The target is an IS110 family transposase from Gammaproteobacteria, a type of enzyme that moves mobile DNA. The site combines an exposed strand with neighbouring helices, whose nonpolar surface is bordered by arginines.

Target sequence: MSSWVGIDVSKNTLAVWVRPSGVNFIVCNSSEGHQALLLNLAEIQVERVLLEATGGYERAVMGCLAQAGHLVVRINPRRARAFAQAMGKLVKTDPVDAGVLAHLAQVIEPSACQPVSLARD

The starting design is a 69-residue minibinder with two helices joined by a long loop.

Starting sequence: SLRAELKEALREFIELMRSFAEKNIRYPGSSSPDLGPGWYIDLDNDDDEEFDRREASLLKRIEELRAAL

Predicted starting complex, target first:
Amino acid sequence: MSSWVGIDVSKNTLAVWVRPSGVNFIVCNSSEGHQALLLNLAEIQVERVLLEATGGYERAVMGCLAQAGHLVVRINPRRARAFAQAMGKLVKTDPVDAGVLAHLAQVIEPSACQPVSLARD
Amino acid sequence: SLRAELKEALREFIELMRSFAEKNIRYPGSSSPDLGPGWYIDLDNDDDEEFDRREASLLKRIEELRAAL
């Protein structure tokens, strides 16, 4: 069963959300936390991992995920917020969370294999 | 109807995001030293003014349609 992952990257923590299951967890933004992340993701079929650019805090985990063979998407925070607003998922003051990032990971599929997720509404 | 227009505007926004992602695919062997080997998509690119204009226009239209519903 396919899954899509969003990661909210901070200096010291990674908040992880798995779609569509809704599984979520937090690991440290450290070598040890990155290994724990990889172990969790190895148990599921991950299609894409999406995270926001955070001025450098994302680089190590992004490299770690890519080296493990995951397709990683890095997005500008302004674009992630625009997406959240477009989907109606963001109240004006709310931060973009890992769940919204996981949703974005799902919708940016290659054009040849486009799901029509909006049509299911 | 307004709901149909909103649904179409959302579809257009998703297609814009997919198009941008396809333009920014980085393949194995062409990686940045910062990211290492592997496939990735870099949507942190601020150098696409056309994309930025289209994104802003579609978002504004979507927000107007939601407000009208």

All structures and outcomes here are computed predictions, and none comes from an assay.

At the start, the binder's loop runs along the target strand, with Ile41 and Leu43 making backbone hydrogen bonds to target Val72, Arg74 and Asn76. Both binder helices rest against the target helix that carries Arg79, Phe83 and Ala86. Each round applies script-chosen mutations to the baseline, the best binder so far, and they carry forward only if the variant replaces it.

## Round 1

L10V/D52S/I62A comes out level with the baseline in the prediction. Binder Leu10 and Ile62, one on each helix, lean on target Ala86, which their shorter replacements only graze. Ser52 gives up a salt bridge to target Arg79. New contacts from binder Met17 and Arg18 may compensate.

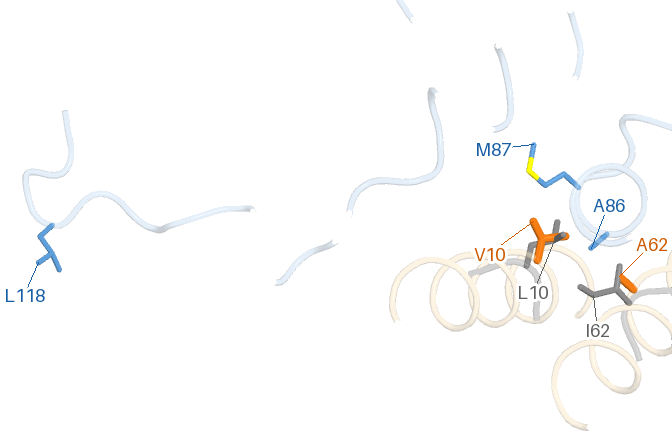
L10V and I62A near target Ala86 and Met87, with old side chains gray, new ones orange and target residues blue. Dashes in these pictures mark polar contacts in a single prediction; some don't hold up in repeat predictions, and the text doesn't count them.

## Round 2

W39I/N45E, in the loop, makes no appreciable predicted difference. Isoleucine loses most of the tryptophan's contact with target Leu71. Binder position 45 hydrogen-bonds to target Arg79 through its backbone, so glutamate can keep that bond.

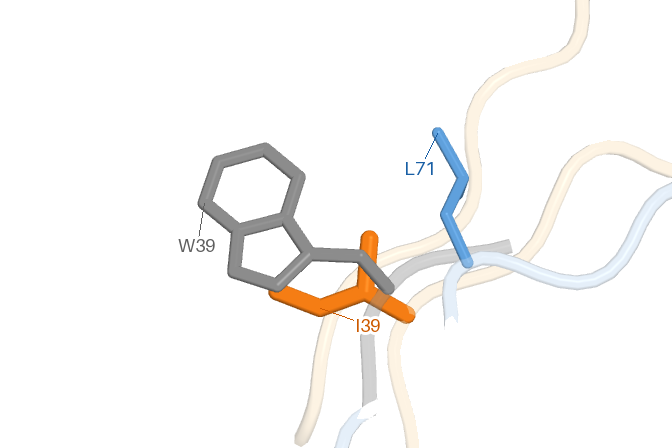
W39I beside target Leu71.

## Round 3

F20D/N45Y scores about even with the baseline. On the binder's first helix, Asp20 replaces an aromatic contact with target Arg79 by a salt bridge, while Tyr45 lies against that arginine and hydrogen-bonds to it. Arginine accepts both rings and acids as partners, which may explain the even trade.

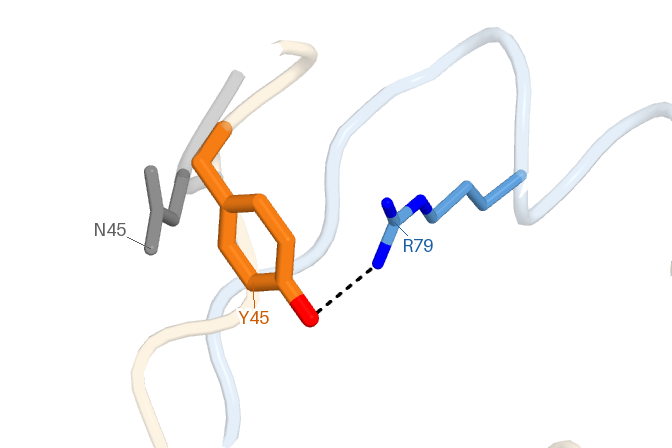
N45Y beside target Arg79.

## Round 4

D42Y/L43Y/F51D leaves the prediction essentially unchanged. Binder Tyr42 rests on target Arg74 in place of a salt bridge, and Tyr43 keeps the backbone bond to that residue but loses the one to target Asn76. Binder Asp51 scarcely reaches target Arg79, though Tyr43 now touches it, perhaps standing in for the lost phenylalanine.

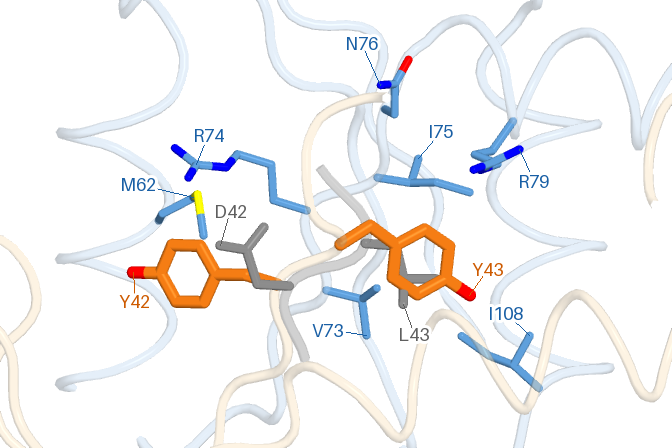
L43Y and D42Y near target Arg74, Ile75 and Arg79.

## Round 5

K7A/D34E is neutral in the prediction. Binder position 7 has no stable target contact before or after. In the loop, Glu34 loses the salt bridge that aspartate makes with target Arg59, suggesting that this pairing contributes little.

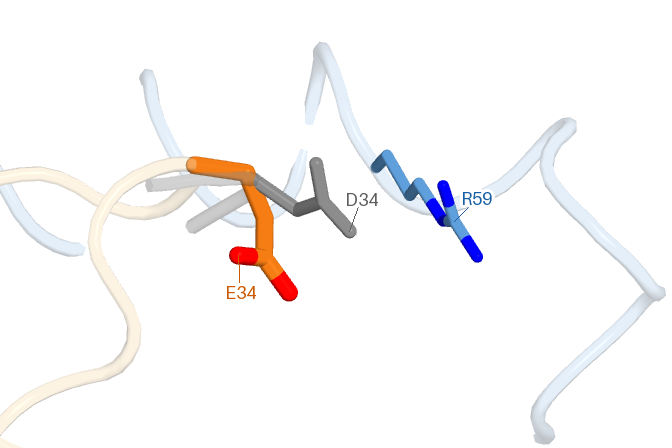
D34E near target Arg59.

## Round 6

D42N/L59A/R66I brings a large predicted loss. On the binder's second helix, Ala59 abandons leucine's contacts with target Ala82, Gln85 and Ala86, and the Ile66 side chain cannot donate arginine's hydrogen bonds to the target backbone at Ala86 and Met87. Binder Asn42 drops the salt bridge to target Arg74, but round 4 tolerates that, so the helix mutations are the likelier cause.

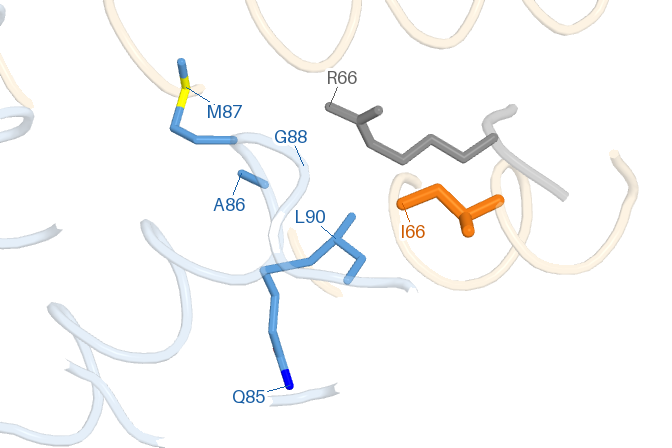
R66I near target Gln85, Ala86 and Met87.

## Round 7

K7W/F13W/N45W scores far below the baseline. Binder Trp7 finds target Leu118 and Trp45 keeps its backbone bond, but Trp13 loses phenylalanine's contact with target Ala86. Binder Ile14, Phe20 and Glu22 also shed contacts. The larger ring at position 13 may displace the first helix, although no mutation here is tested alone.

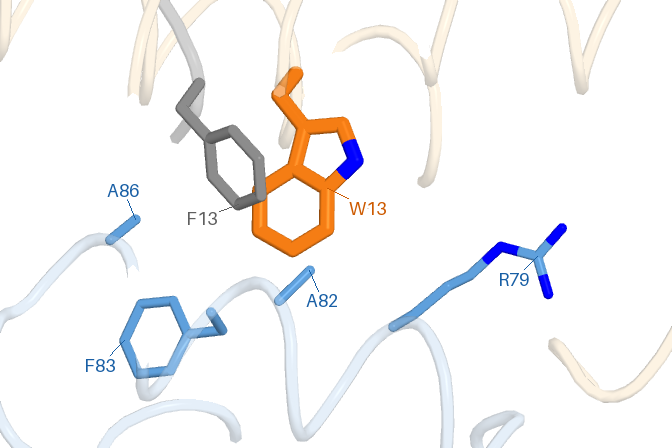
F13W among target Ala82, Phe83 and Ala86.

## Round 8

With D44E/D46L/D52W, the prediction holds steady. Binder Leu46 and Trp52 exchange salt bridges for packing, against target Arg79 and Arg78 respectively. Binder Glu44 stays on target Ala53 and adds a backbone hydrogen bond to target Asn76. These arginines seem not to need every acidic partner.

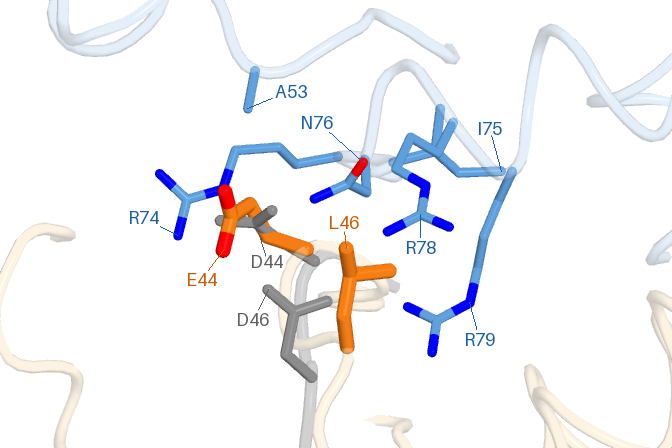
D44E and D46L near target Ala53, Asn76, Arg78 and Arg79.

## Round 9

E15R/E22M/D34R comes out neither ahead nor behind. Binder position 15 remains out of contact, Met22 forfeits hydrogen bonds to target Ser111, and Arg34 cannot pair with target Arg59. As in round 5, these polar contacts appear dispensable.

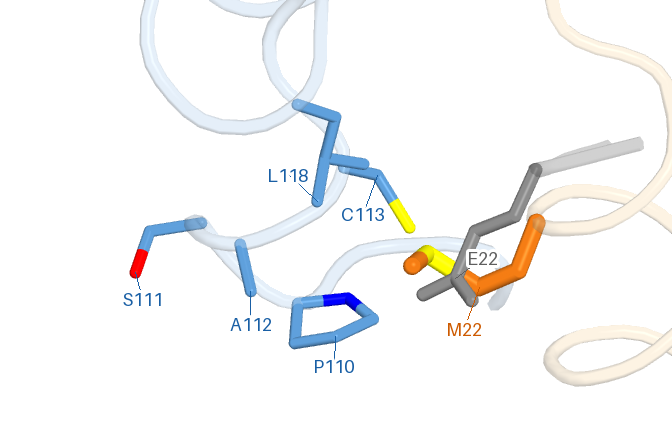
E22M near target Ser111 and Ala112.

## Round 10

W39R/D44N comes out ahead in the prediction and becomes the baseline. Binder Arg39 retains the contact with target Leu71 and adds a backbone bond to target Val72, extending the strand pairing. Binder Asn44 touches target Arg74 as well as Ala53, while Tyr40 and Ile41 gain contacts with target Ala66 and Leu71. A better-seated loop is a plausible explanation, with neither mutation isolated.

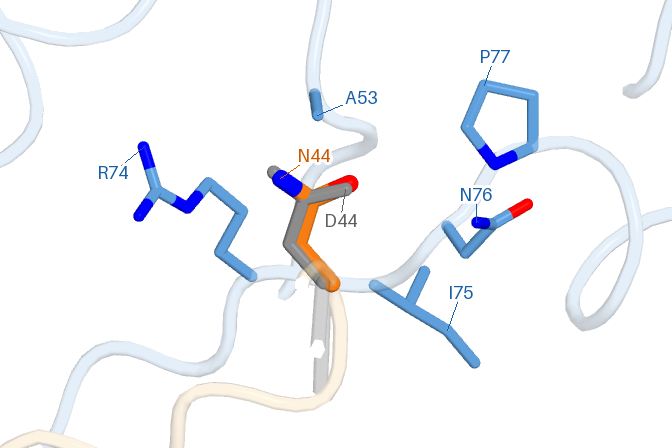
D44N beside target Ala53, Arg74 and Asn76.

## Round 11

D42N/D46E/A56D scores below the new baseline. Binder Asn42 reduces the salt bridge with target Arg74 to a hydrogen bond, Glu46 bonds to target Asn76, and the previously unengaged position 56 pairs with target Arg78. Binder Leu43 and Asn44 lose contacts, hinting at a disturbed loop, but the contacts do not clearly explain the loss.

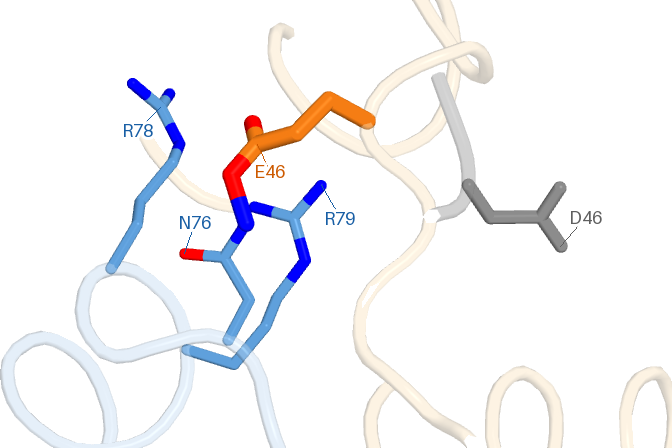
D46E near target Asn76, Arg78 and Arg79.

## Round 12

I14F/P37Y/E55L gives a predicted gain and is carried forward. Where isoleucine touches only target Met87, binder Phe14 also reaches target Phe83, Val107 and Asp121. On the second helix, Leu55 trades a salt bridge with target Arg78 for packing along target Arg79, keeping Ala82. Binder Tyr37, like the proline, only brushes the target. Broader nonpolar coverage probably helps, though the credit cannot be divided.

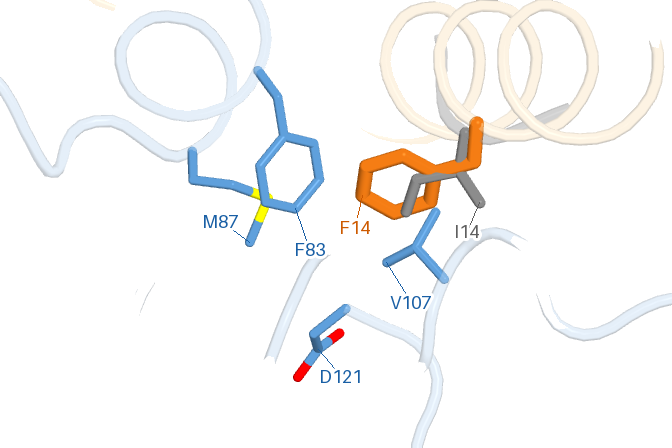
I14F among target Phe83, Met87, Val107 and Asp121.

## Round 13

E15Q/I41L/L55A falls far behind in the prediction. Binder Ala55 is too short to reach target Arg79 and Ala82. Binder Leu41 keeps its backbone pairing but leaves target Leu71, and Arg18 loses its bonds to the target backbone. Since binder position 15 still makes no steady contact, lost packing at 55 or 41 is the likely cause.

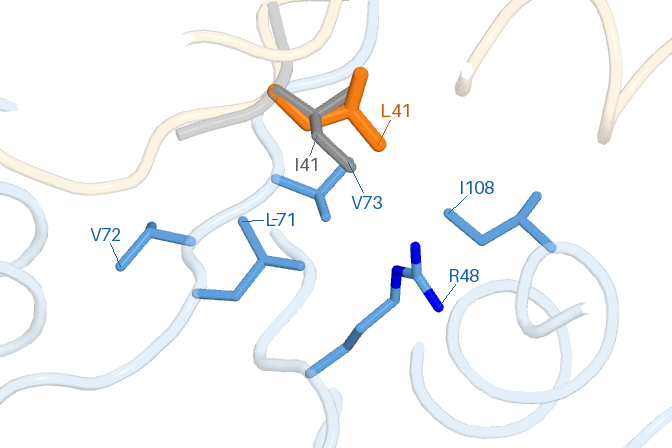
I41L beside target Leu71, Val72 and Val73.

## Round 14

S32G/A56D scores on a par with the baseline. Binder position 32, in the loop, has no lasting target contact in either form. Binder Asp56 again forms a salt bridge with target Arg78, a reminder that an added charge pair need not improve predicted binding.

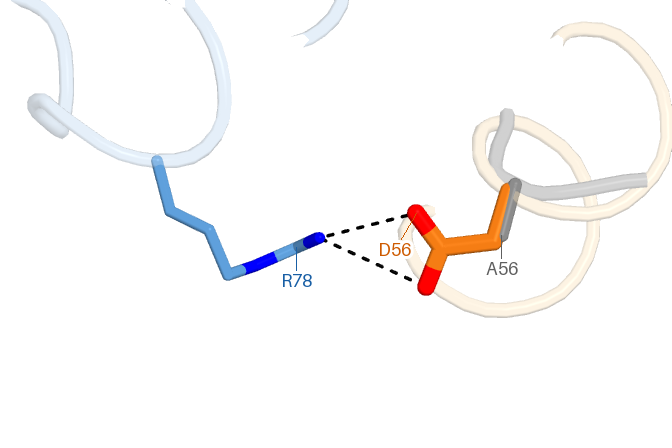
A56D beside target Arg78.

## Round 15

F14M/L35M yields no clear predicted change. Binder Met14 keeps target Met87 and Val107 but lets go of Phe83 and Asp121. In the loop, Met35 settles on target Met62, whereas leucine only skims that helix. Either the changes offset each other or the aromatic ring is unnecessary.

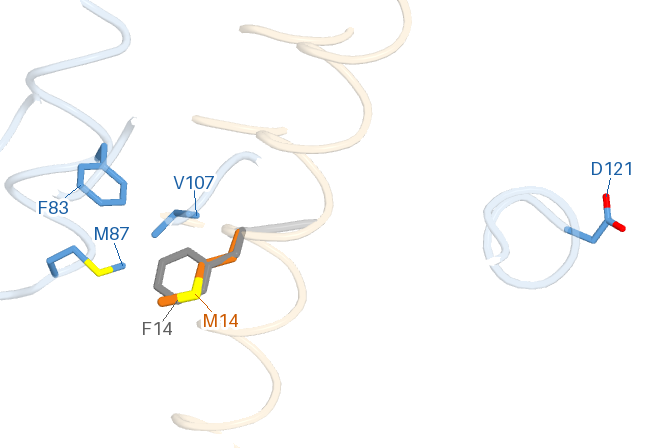
F14M among target Phe83, Met87 and Val107.

## Round 16

For M17I/Y40Q, the predicted loss is large. Binder Ile17 keeps target Leu104 and adds Phe83, but Gln40 cannot reproduce the tyrosine ring's fit against target Met62 and Val72. Binder Arg18 and Arg39 also lose contacts. A polar side chain on this nonpolar patch is a reasonable suspect, although branched isoleucine could also disturb the first helix.

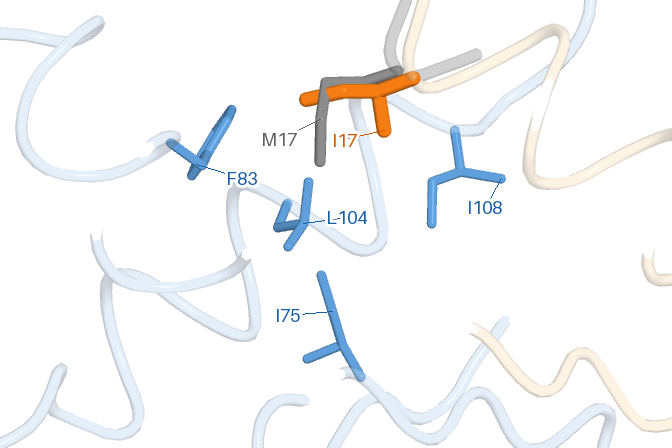
M17I near target Phe83 and Leu104.

## Round 17

F14I/M17Y/R39W comes out behind the baseline. Binder Tyr17 adds contacts with target Ile75 and Phe83 and hydrogen-bonds to the target backbone. Meanwhile, binder Ile14 covers less surface, and both Trp39 and Ile41 loosen from target Leu71. The loop's retreat or crowding by tyrosine may outweigh the additions.

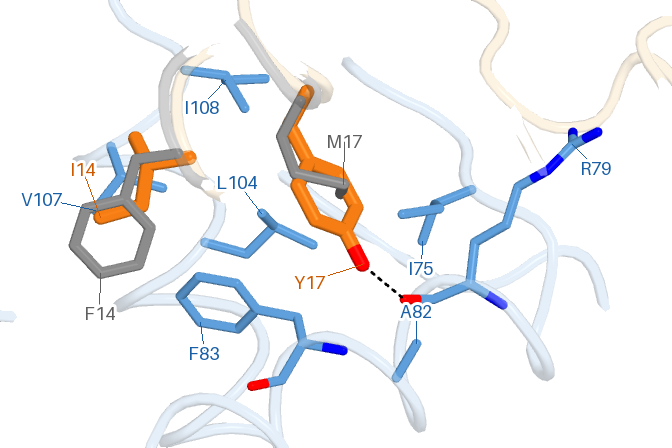
M17Y and F14I near target Ile75, Phe83, Leu104 and Val107.

## Round 18

F14I/N44D restores two starting residues and roughly ties with the baseline. Binder Ile14 holds target Met87 and Val107, while Asp44 keeps asparagine's contacts and hydrogen-bonds to target Asn76. This suggests that the earlier gains owe more to binder Arg39 and Leu55, unless the two reversions cancel.

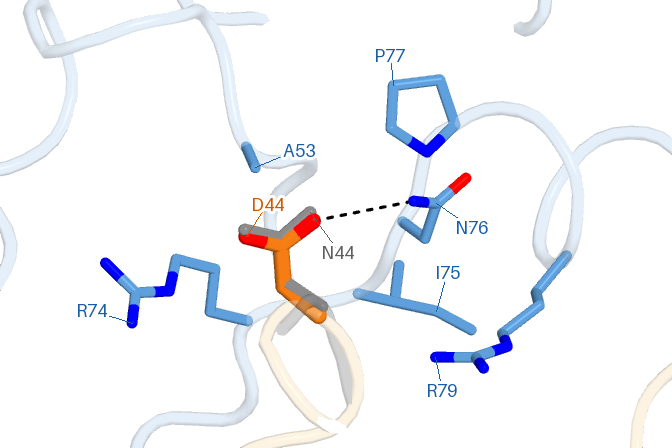
N44D beside target Ala53, Arg74 and Asn76.

## Round 19

L35F/D42N leaves the prediction about where it stands. Binder Phe35 lies more fully on the target than leucine, at Met62 and Gly63, and Asn42 loses the salt bridge to target Arg74. D42N is tolerated here, so it is unlikely to explain rounds 6 and 11 alone.

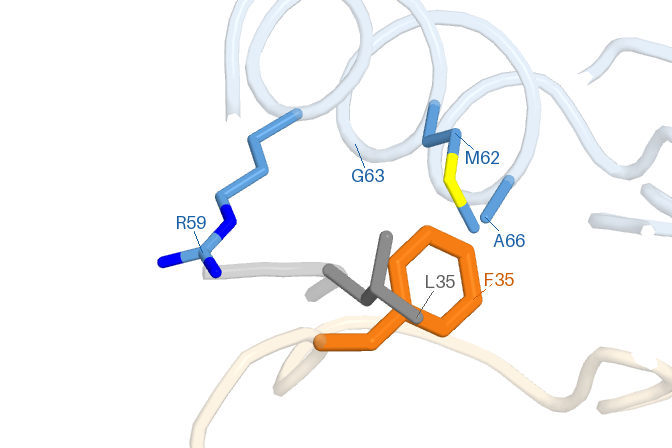
L35F near target Met62 and Gly63.

## What the predictions favor

The best design is the one from round 12. It carries I14F/P37Y/W39R/D44N/E55L and scores far above the start, with a confidently predicted interface.

Final sequence: SLRAELKEALREFFELMRSFAEKNIRYPGSSSPDLGYGRYIDLNNDDDEEFDRRLASLLKRIEELRAAL

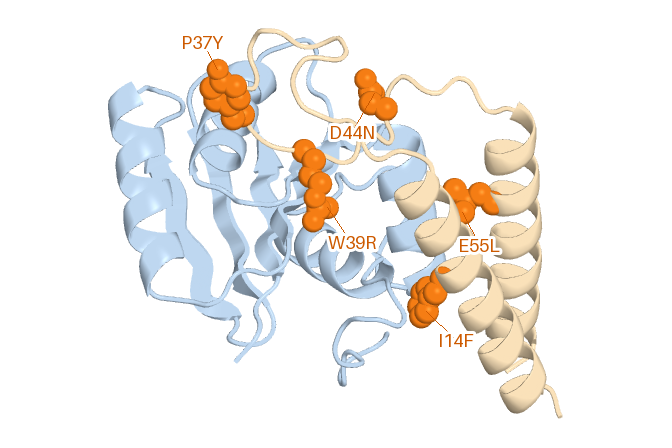
The final complex, with the target pale blue, the binder pale orange and side chains that differ from the start as orange spheres.

Along the target strand, the predictions favor backbone pairing through binder positions 41 and 43, supported by nonpolar side chains: an aromatic Tyr40 over target Met62 and Val72, and Ile41 against target Leu71 and Val73. Arginine appears useful at binder position 39, while 42 and 44 accept several residues.

Across the target helices, they favor hydrophobic side chains of fitting size. Binder Phe13, Leu55 and Leu59 cover the target surface from Arg79 to Ala86, Met17 meets target Leu104, and position 14 accepts phenylalanine, methionine or isoleucine. Binder Arg18 and Arg66 supply long hydrogen-bond donors to the target backbone.

Because the mutations come in groups, the cautions are inferences: avoid shrinking binder Leu55 or Leu59 to alanine, enlarging Phe13 to tryptophan, replacing the Tyr40 ring with a flexible polar side chain, or removing the donor at 66, and be wary of changing Met17 or Ile41. Salt bridges to the target's arginines are often exchangeable, so the predictions favor securing the packing and backbone pairing first.